Building a helical binder against a lamin tail domain

An arginine on a loop of the target stood out in this site, offering a positive charge, a long stem to pack against and a backbone open to hydrogen bonding. The target was a lamin tail domain-containing protein from Zoogloeaceae, possibly just one domain of it, and the binder was a 68-residue, three-helix miniprotein.

Target sequence: MATATRTLSAALQPVIEYDNPGYSSTILNIDVQNKGAAAVAGWKVLARRTKSAPLRDITPASITAADGNLVVTPSPRAAANLAAAANTQLALNVTLWDRVEIHFQGVGAELVAHWESL

Starting binder: SREELRRLKARLRAMREMLEKYRAYMRSGGKAPVSPADMELFQQIPMNEEYLADMREIERMIRELERQ

Folding the sequences together gives this model.
């Protein structure tokens, strides 16, 4: 179980960082709250296949959004649209990756993130 | 190291298993029963050669470690 608090800037910065121990199927359950006055402006998911490999951008290209205010996994895009004072829940299957990082940007946004592998 | 070799073998096994499930699902025209968890994983598998190339890279790394 891990947490981070980050005041975002115009530049992408990592908020969620996970090193996969690699022993079993791994779902990363993520809770993100935006305590700031502005929405998140952008995000990326970076991952590497092995410790020696570079991080690659694996951000999902497109996911059809469901109707409601409740964001259902596995959409990091919902985090990119995370409005001021809003929360979202994400689940990302990281089983196939050595390390996953989720980066965010947005002047005026302040994220409180919590993640746990199951 | 023995731990790194074990991790790479487990990852390769997981990648092979998921690829086999995905291919079976596609051959069925989407009719094969798939758990919600596996459906989420299918959405994260690229439809290109990168997945296969990564598997081959891991195979090479395993062979190199076994020579040590």
């Amino acid at each position: 179980m891990a947490t981070a608090t980050r005041t975002l800037s115009a530049a992408l910065q990592p908020v969620i960082e996970y090193d996969n121990p690699g022993y079993s199927s791994t779902i990363l359950n993520i809770d993100v709250q935006n305590k700031g006055a502005a929405a998140v402006a952008g995000w990326k998911v970076l991952a590497r296949r092995t410790k020696s490999a570079p991080l690659r951008d694996i951000t999902p290209a497109s996911i059809t959004a469901a109707d409601g205010n409740l964001v259902v996994t596995p959409s990091p895009r919902a985090a990119a649209n995370l409005a001021a004072a809003a929360n979202t829940q994400l689940a990302l299957n990281v089983t196939l990756w050595d390390r996953v990082e989720i980066h965010f940007q947005g002047v005026g946004a302040e994220l409180v993130a919590h993640w746990e592998s199951l | 190291s023995r731990e790194e070799l074990r991790r790479l073998k487990a990852r390769l096994r997981a990648m092979r298993e998921m690829l086999e499930k995905y291919r079976a699902y596609m051959r069925s025209g989407g009719k094969a029963p798939v758990s919600p968890a596996d459906m989420e994983l299918f959405q994260q598998i690229p439809m290109n050669e990168e997945y296969l190339a990564d598997m081959r890279e891991i195979e090479r790394m395993i062979r190199e470690l076994e020579r040590q």

All structures and binding outcomes here were computed, and none was measured.

That arginine was the target's Arg49. From the binder's first helix, Arg11 hydrogen-bonded to its backbone and Met15 packed against it, while Asp54 on the third helix formed salt bridges with it and with the target's Arg56. Each mutant was made from the running best, initially the starting design, and compared with it.

The first mutant carried Gln44→Leu and Asp54→Trp, and was predicted to grip the target far more loosely. Gln44, on the second helix, had only grazed the target's Asn93, whereas Asp54 had paired with two arginines. Tryptophan is bulky and uncharged, so the loss of those salt bridges was a likely cause, although the mutant could not be placed reliably on the target.

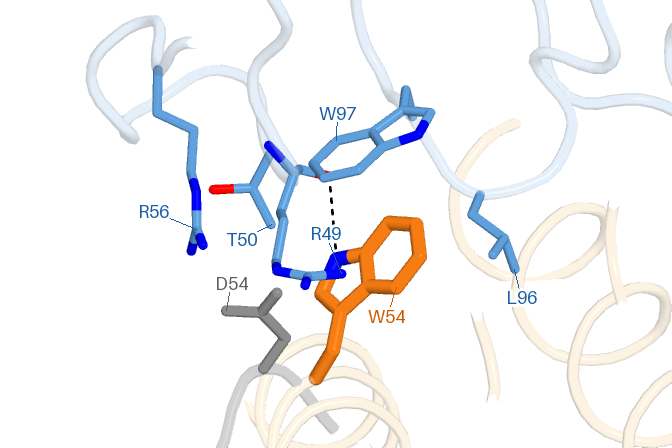
Asp54→Trp near the target's Arg49 and Arg56, with the old side chain gray, the new one orange and target residues blue. The close-ups each come from a single predicted structure, whose polar contacts are dashed; a bond that most other predictions lack is treated as absent in the text.

The computed outcome for Arg11→Gln, Met15→His and Asp54→Met was a large loss. All three original residues had touched the target's Arg49, and Arg11 had also lain against its Trp97 and Asp98. No dependable complex emerged. Removing two charges and altering three contacts to one residue probably dismantled that patch, but the blame could not be divided.

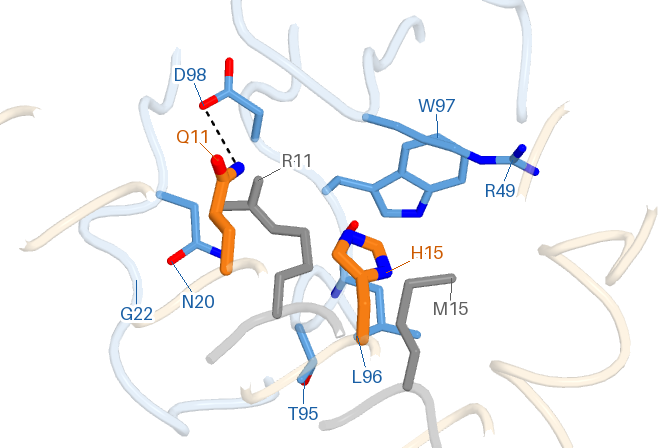
Arg11→Gln and Met15→His, with the target's Arg49, Trp97 and Asp98.

The set Glu3→Asp, Tyr51→Asn and Glu57→Ala underperformed the running best in the prediction. Glu3 had brushed the target's Tyr23 and Glu57 had no lasting contact, but Tyr51 had packed against the target's Leu96. A small polar asparagine is a poor substitute for a ring beside a leucine, which made it the natural suspect, though the mutant's placement was uncertain.

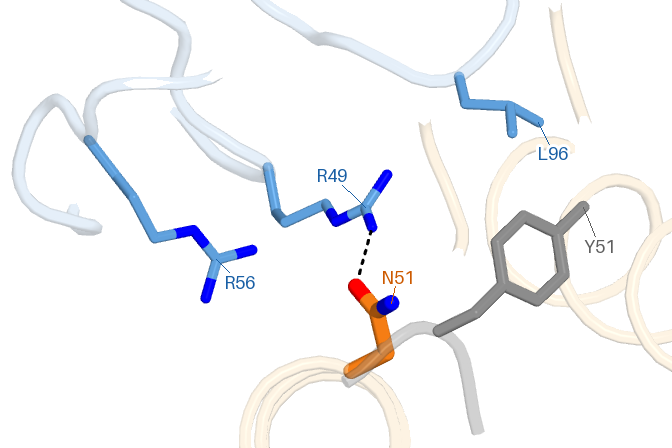
Tyr51→Asn beside the target's Arg49, Arg56 and Leu96.

When Arg11→Glu, Asp54→Tyr and Glu57→Ile were introduced, modelled binding was greatly weakened. No trustworthy arrangement was found, so only the old contacts offered clues. Position 11 had lain against the target's Asp98, where a glutamate would probably be repelled, and tyrosine at 54 could not replace the charge that had faced the target's arginines.

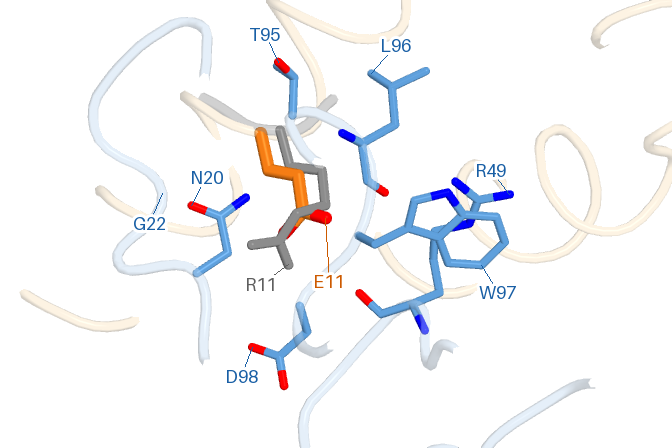
Arg11→Glu laid onto the earlier complex, near the target's Arg49, Trp97 and Asp98.

With Glu3→Lys, Glu4→Asp and Leu41→Tyr, the binder was expected to hold the target much more loosely. The two glutamates had made little or no contact, while Leu41 had rested on the target's Asn93. Tyrosine may have been too large there, or the charge reversal at 3 may have mattered. Without a reliable model of the complex, the question stayed open.

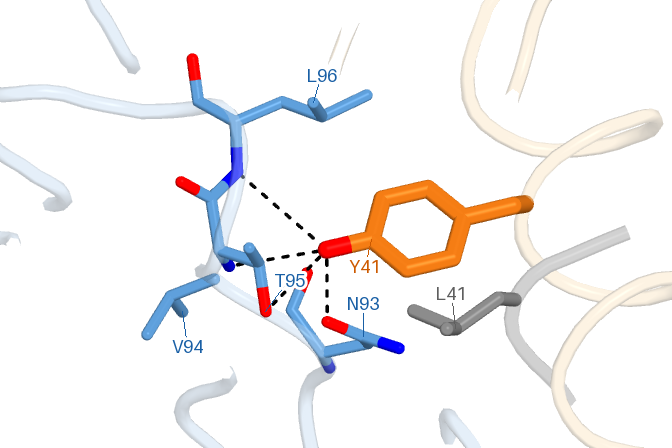
Leu41→Tyr beside the target's Asn93 and Leu96.

For Glu3→Asp with Leu8→Met, the predicted outcome was a loss. The flexible methionine packed against the target's Thr50, which leucine had only skimmed, while the shorter aspartate gave up the faint touch on the target's Tyr23. These small shifts did not clearly explain the result, but they showed that an added contact need not make a better design.

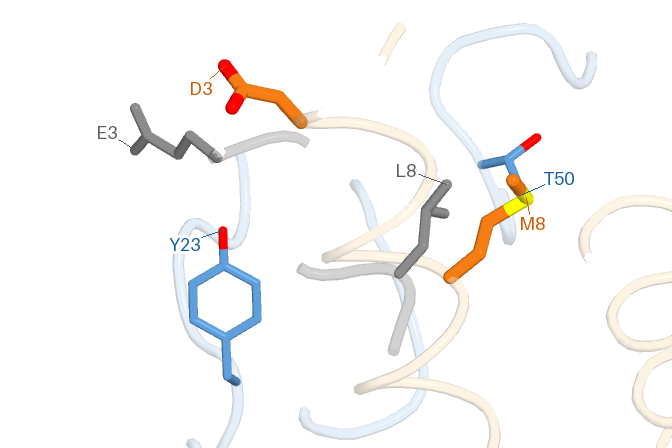
Leu8→Met and Glu3→Asp, with the target's Thr50 and Tyr23.

The pair Ala14→Asn and Leu52→Glu outperformed the running best in the calculation. Alanine had hardly reached the target's Thr95 and Leu96, whereas the longer, polar asparagine settled against Thr95. Position 52 made no steady contact before or after. Elsewhere, the binder's Arg7 and Ala10 gained packing on the target's Tyr23, and its Glu40 gained a hydrogen bond to the backbone of the target's Asn93. The binder seemed better seated, though neither mutation could be credited alone. Both were carried forward.

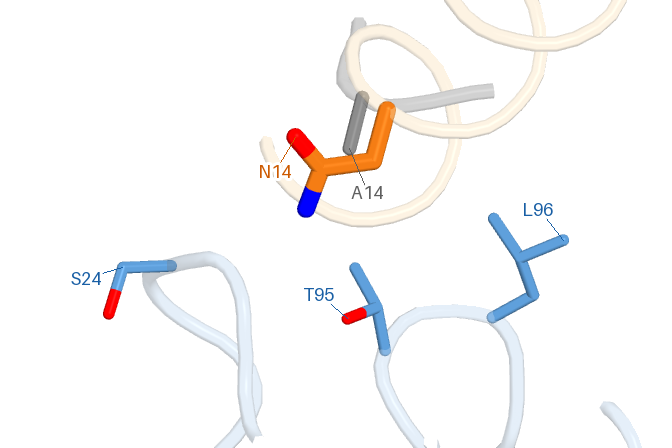
Ala14→Asn beside the target's Thr95 and Leu96.

Introducing Glu40→Met, Glu50→Trp and Asp54→Gln into this new running best sharply weakened predicted binding. Glu40 had hydrogen-bonded to the target's Asn93, Glu50 had formed a salt bridge with its Arg56, and Asp54 had bridged both its arginines. The mutant found no convincing position, plausibly because three acids with polar partners had all been replaced by neutral residues.

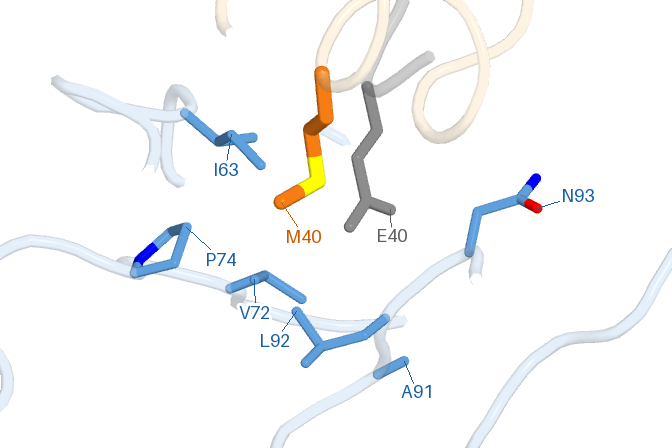
Glu40→Met laid onto the earlier complex, near the target's Leu92 and Asn93.

Once Arg7→Val, Asn14→Ser and Asp54→Phe were made, the computed grip was far looser, and the binder's location was unclear. The shorter residues at 7 and 14 would struggle to reach the target's Tyr23 and Thr95. Phenylalanine, like every earlier replacement for Asp54, could form no salt bridge. That shared defect suggested a need for negative charge, although Asp54 had never been changed alone.

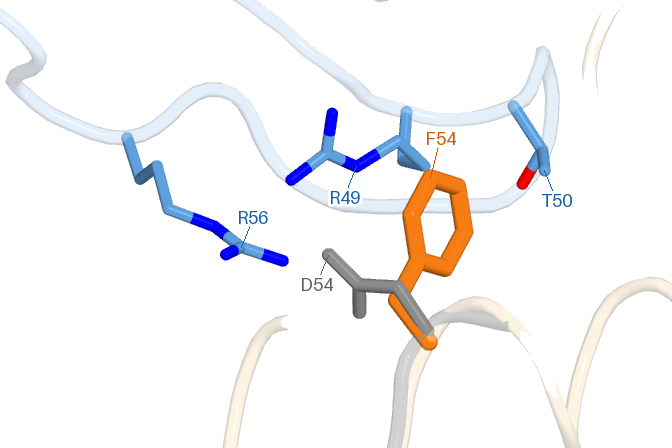
Asp54→Phe laid onto the earlier complex, by the target's Arg49, Thr50 and Arg56.

The modelled outcome for Pro46→Gln was a gain. Neither residue made steady contact with the target from this loop between the second and third helices. However, the binder's Met47 now packed on the target's Pro60, and its Ile58 on the target's Arg49. Proline restricts the backbone, so removing it may have let the third helix settle more favorably. The mutation joined the running best.

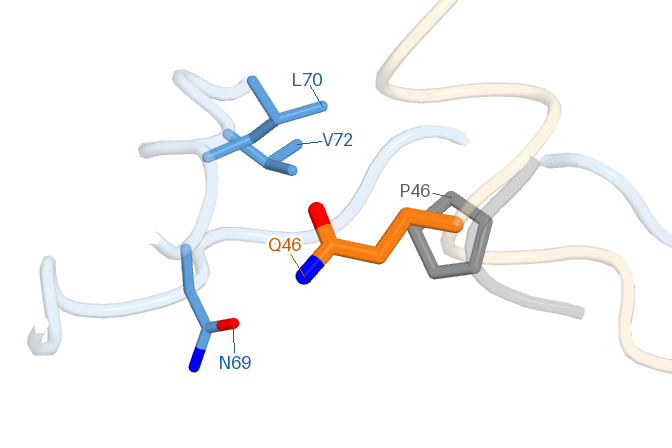
Pro46→Gln, with the old binder laid onto the new complex, near the target's Asn69, Leu70 and Val72.

Arg7→Lys roughly matched the running best in predicted binding. Arginine had hydrogen-bonded to the backbone of the target's Pro21 and packed on its Pro21 and Tyr23, while lying near the like charge of its Lys51. Lysine kept only the Pro21 packing, and the binder's Ala10 lost its contact with Tyr23. Those contacts were apparently dispensable, or were offset by less repulsion from Lys51. Arg7 was retained.

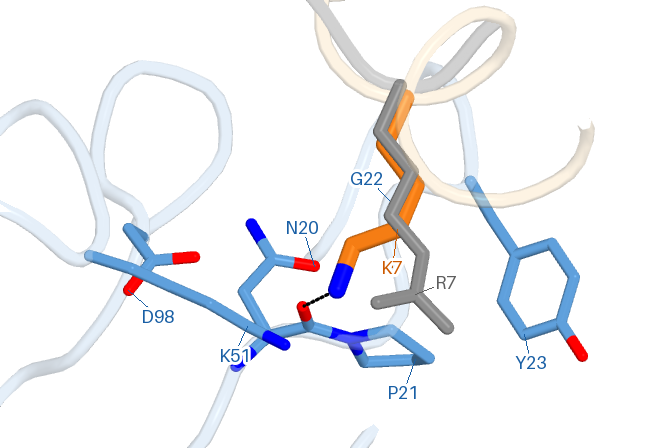
Arg7→Lys beside the target's Pro21, Tyr23 and Lys51.

When Leu8→Arg, Gly30→Phe and Gln44→Lys were introduced, expected binding fell steeply. By then Gln44 was hydrogen-bonding to the target's Trp97 and to the backbone of its Asn93. An amide can both donate and accept hydrogen bonds, whereas lysine only donates. Arginine at 8 also added positive charge near the target's Thr50, and replacing Gly30, which had no steady contact, may have strained a binder loop. No credible complex was obtained to separate these possibilities.

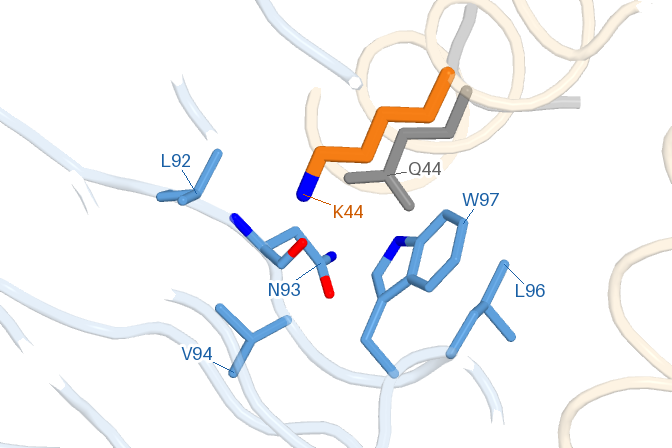
Gln44→Lys laid onto the earlier complex, near the target's Asn93 and Trp97.

With Gln43→Lys alone, the binder was predicted to grip more loosely. Glutamine had lightly touched the target's Val72, lysine made no lasting contact, and the binder's Ile58 lost its packing on the target's Arg49. A charge may have suited this nonpolar edge poorly and shifted the binder, so even a marginal position could matter. The running best was unchanged.

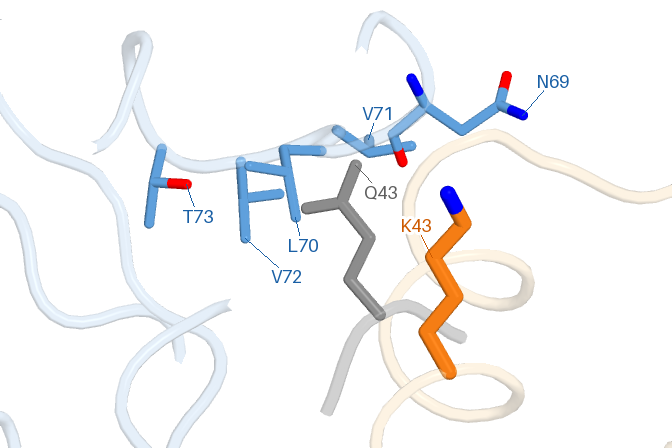
Gln43→Lys near the target's Leu70, Val71 and Val72.

The calculated outcome for Ala37→Ser with Ile58→Lys was a heavy loss. Ala37 had scarcely met the target's Asn93, but Ile58 had packed on its Arg49 and Thr50. Trading that hydrophobic side chain for a positive one beside an arginine seemed the likelier cause, though the mutant could not be positioned with confidence.

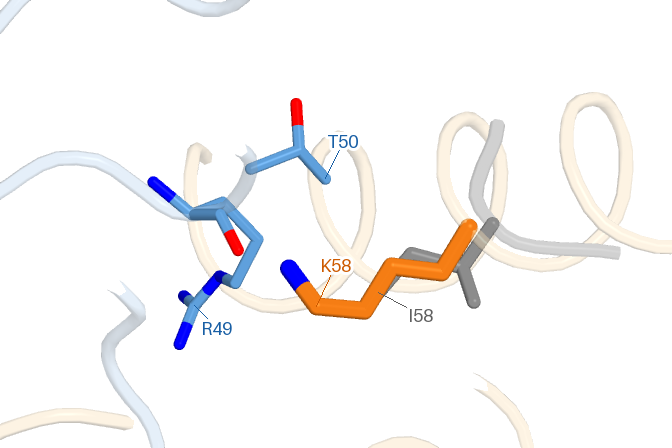
Ile58→Lys laid onto the earlier complex, beside the target's Arg49 and Thr50.

The pair Arg11→Lys and Phe42→Leu fell far short of the running best in modelled binding. Arg11 had hydrogen-bonded to the backbone of the target's Arg49 and packed on its Leu96 and Asp98. Lysine instead bonded to the backbone of the target's Trp97. The binder's Tyr51 gained packing on Arg49, but its Ile58 lost that contact and its Met47 left the target's Pro60. Positive charge alone seemed insufficient, perhaps because arginine's broad, flat tip was needed. Position 42 had no steady target contact either way, but could have altered the binder's own packing.

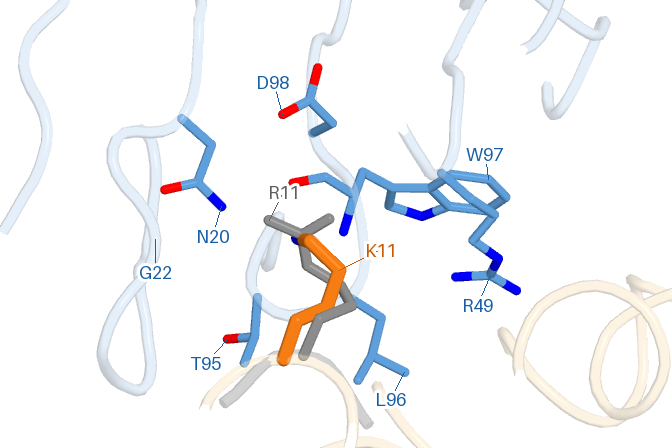
Arg11→Lys among the target's Arg49, Leu96, Trp97 and Asp98.

When Ala10→Asn, Asn48→Val and Tyr51→Phe were introduced, predicted binding improved. Asn10 exchanged alanine's packing on the target's Tyr23 for a hydrogen bond to the backbone of its Gly22. Phe51 kept the contact with the target's Leu96 and added one with its Arg49, as suits a nonpolar ring beside an arginine's stem. Val48 gave up asparagine's faint contacts with the target's Arg49, Arg56 and Trp97. The binder's Gln44 gained packing on Trp97, while its Arg7 stopped packing on Tyr23 and its Met47 on Pro60. No mutation was isolated, and all three were kept.

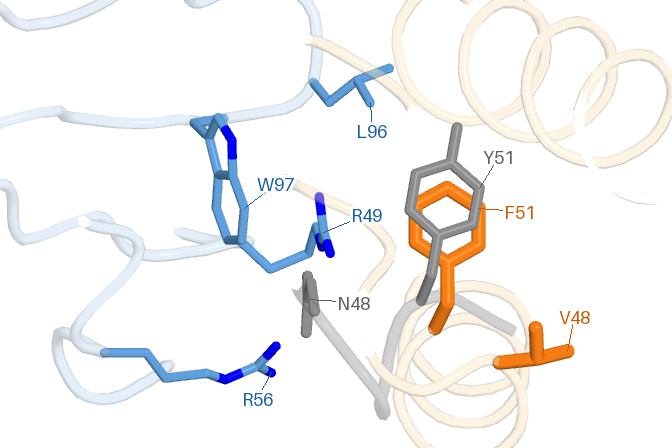
Tyr51→Phe and Asn48→Val, with the target's Arg49, Arg56, Leu96 and Trp97.

This last mutant was the best design overall, with a confidently modelled interface and much stronger predicted binding than the start. It carried Ala10→Asn, Ala14→Asn, Pro46→Gln, Asn48→Val, Tyr51→Phe and Leu52→Glu.

Final binder: SREELRRLKNRLRNMREMLEKYRAYMRSGGKAPVSPADMELFQQIQMVEEFEADMREIERMIRELERQ

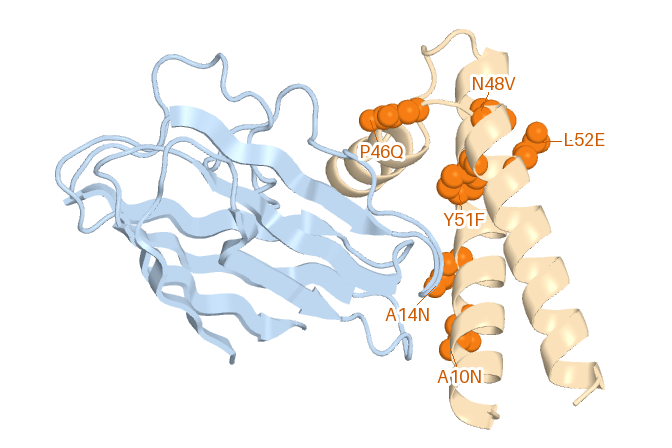
The final complex, with the target pale blue, the binder pale orange and the side chains that differ from the start as orange spheres.

The predictions favored a binder that surrounded the target's Arg49. That meant an acid at binder position 54 to pair with Arg49 and Arg56, and arginine at 11 to reach the Arg49 backbone and form a salt bridge with the target's Asp98. Hydrophobic residues at 15, 58 and 61 covered the target's Arg49 and Thr50, and an aromatic ring at 51 spanned its Arg49 and Leu96.

Around that center, the favored design used the binder's Glu40 and Gln44 for hydrogen bonds to the target's Asn93 backbone, Leu41 for packing beside them, and asparagines at 10 and 14 to meet the target's Gly22 and Thr95. Glutamine was preferred to proline at 46 and to lysine at 43, while position 7 accepted arginine or lysine. The predictions argued against neutralizing Asp54, replacing Arg11, losing the ring at 51 or putting lysine at 44 or 58, although these warnings all came from mutants with several changes.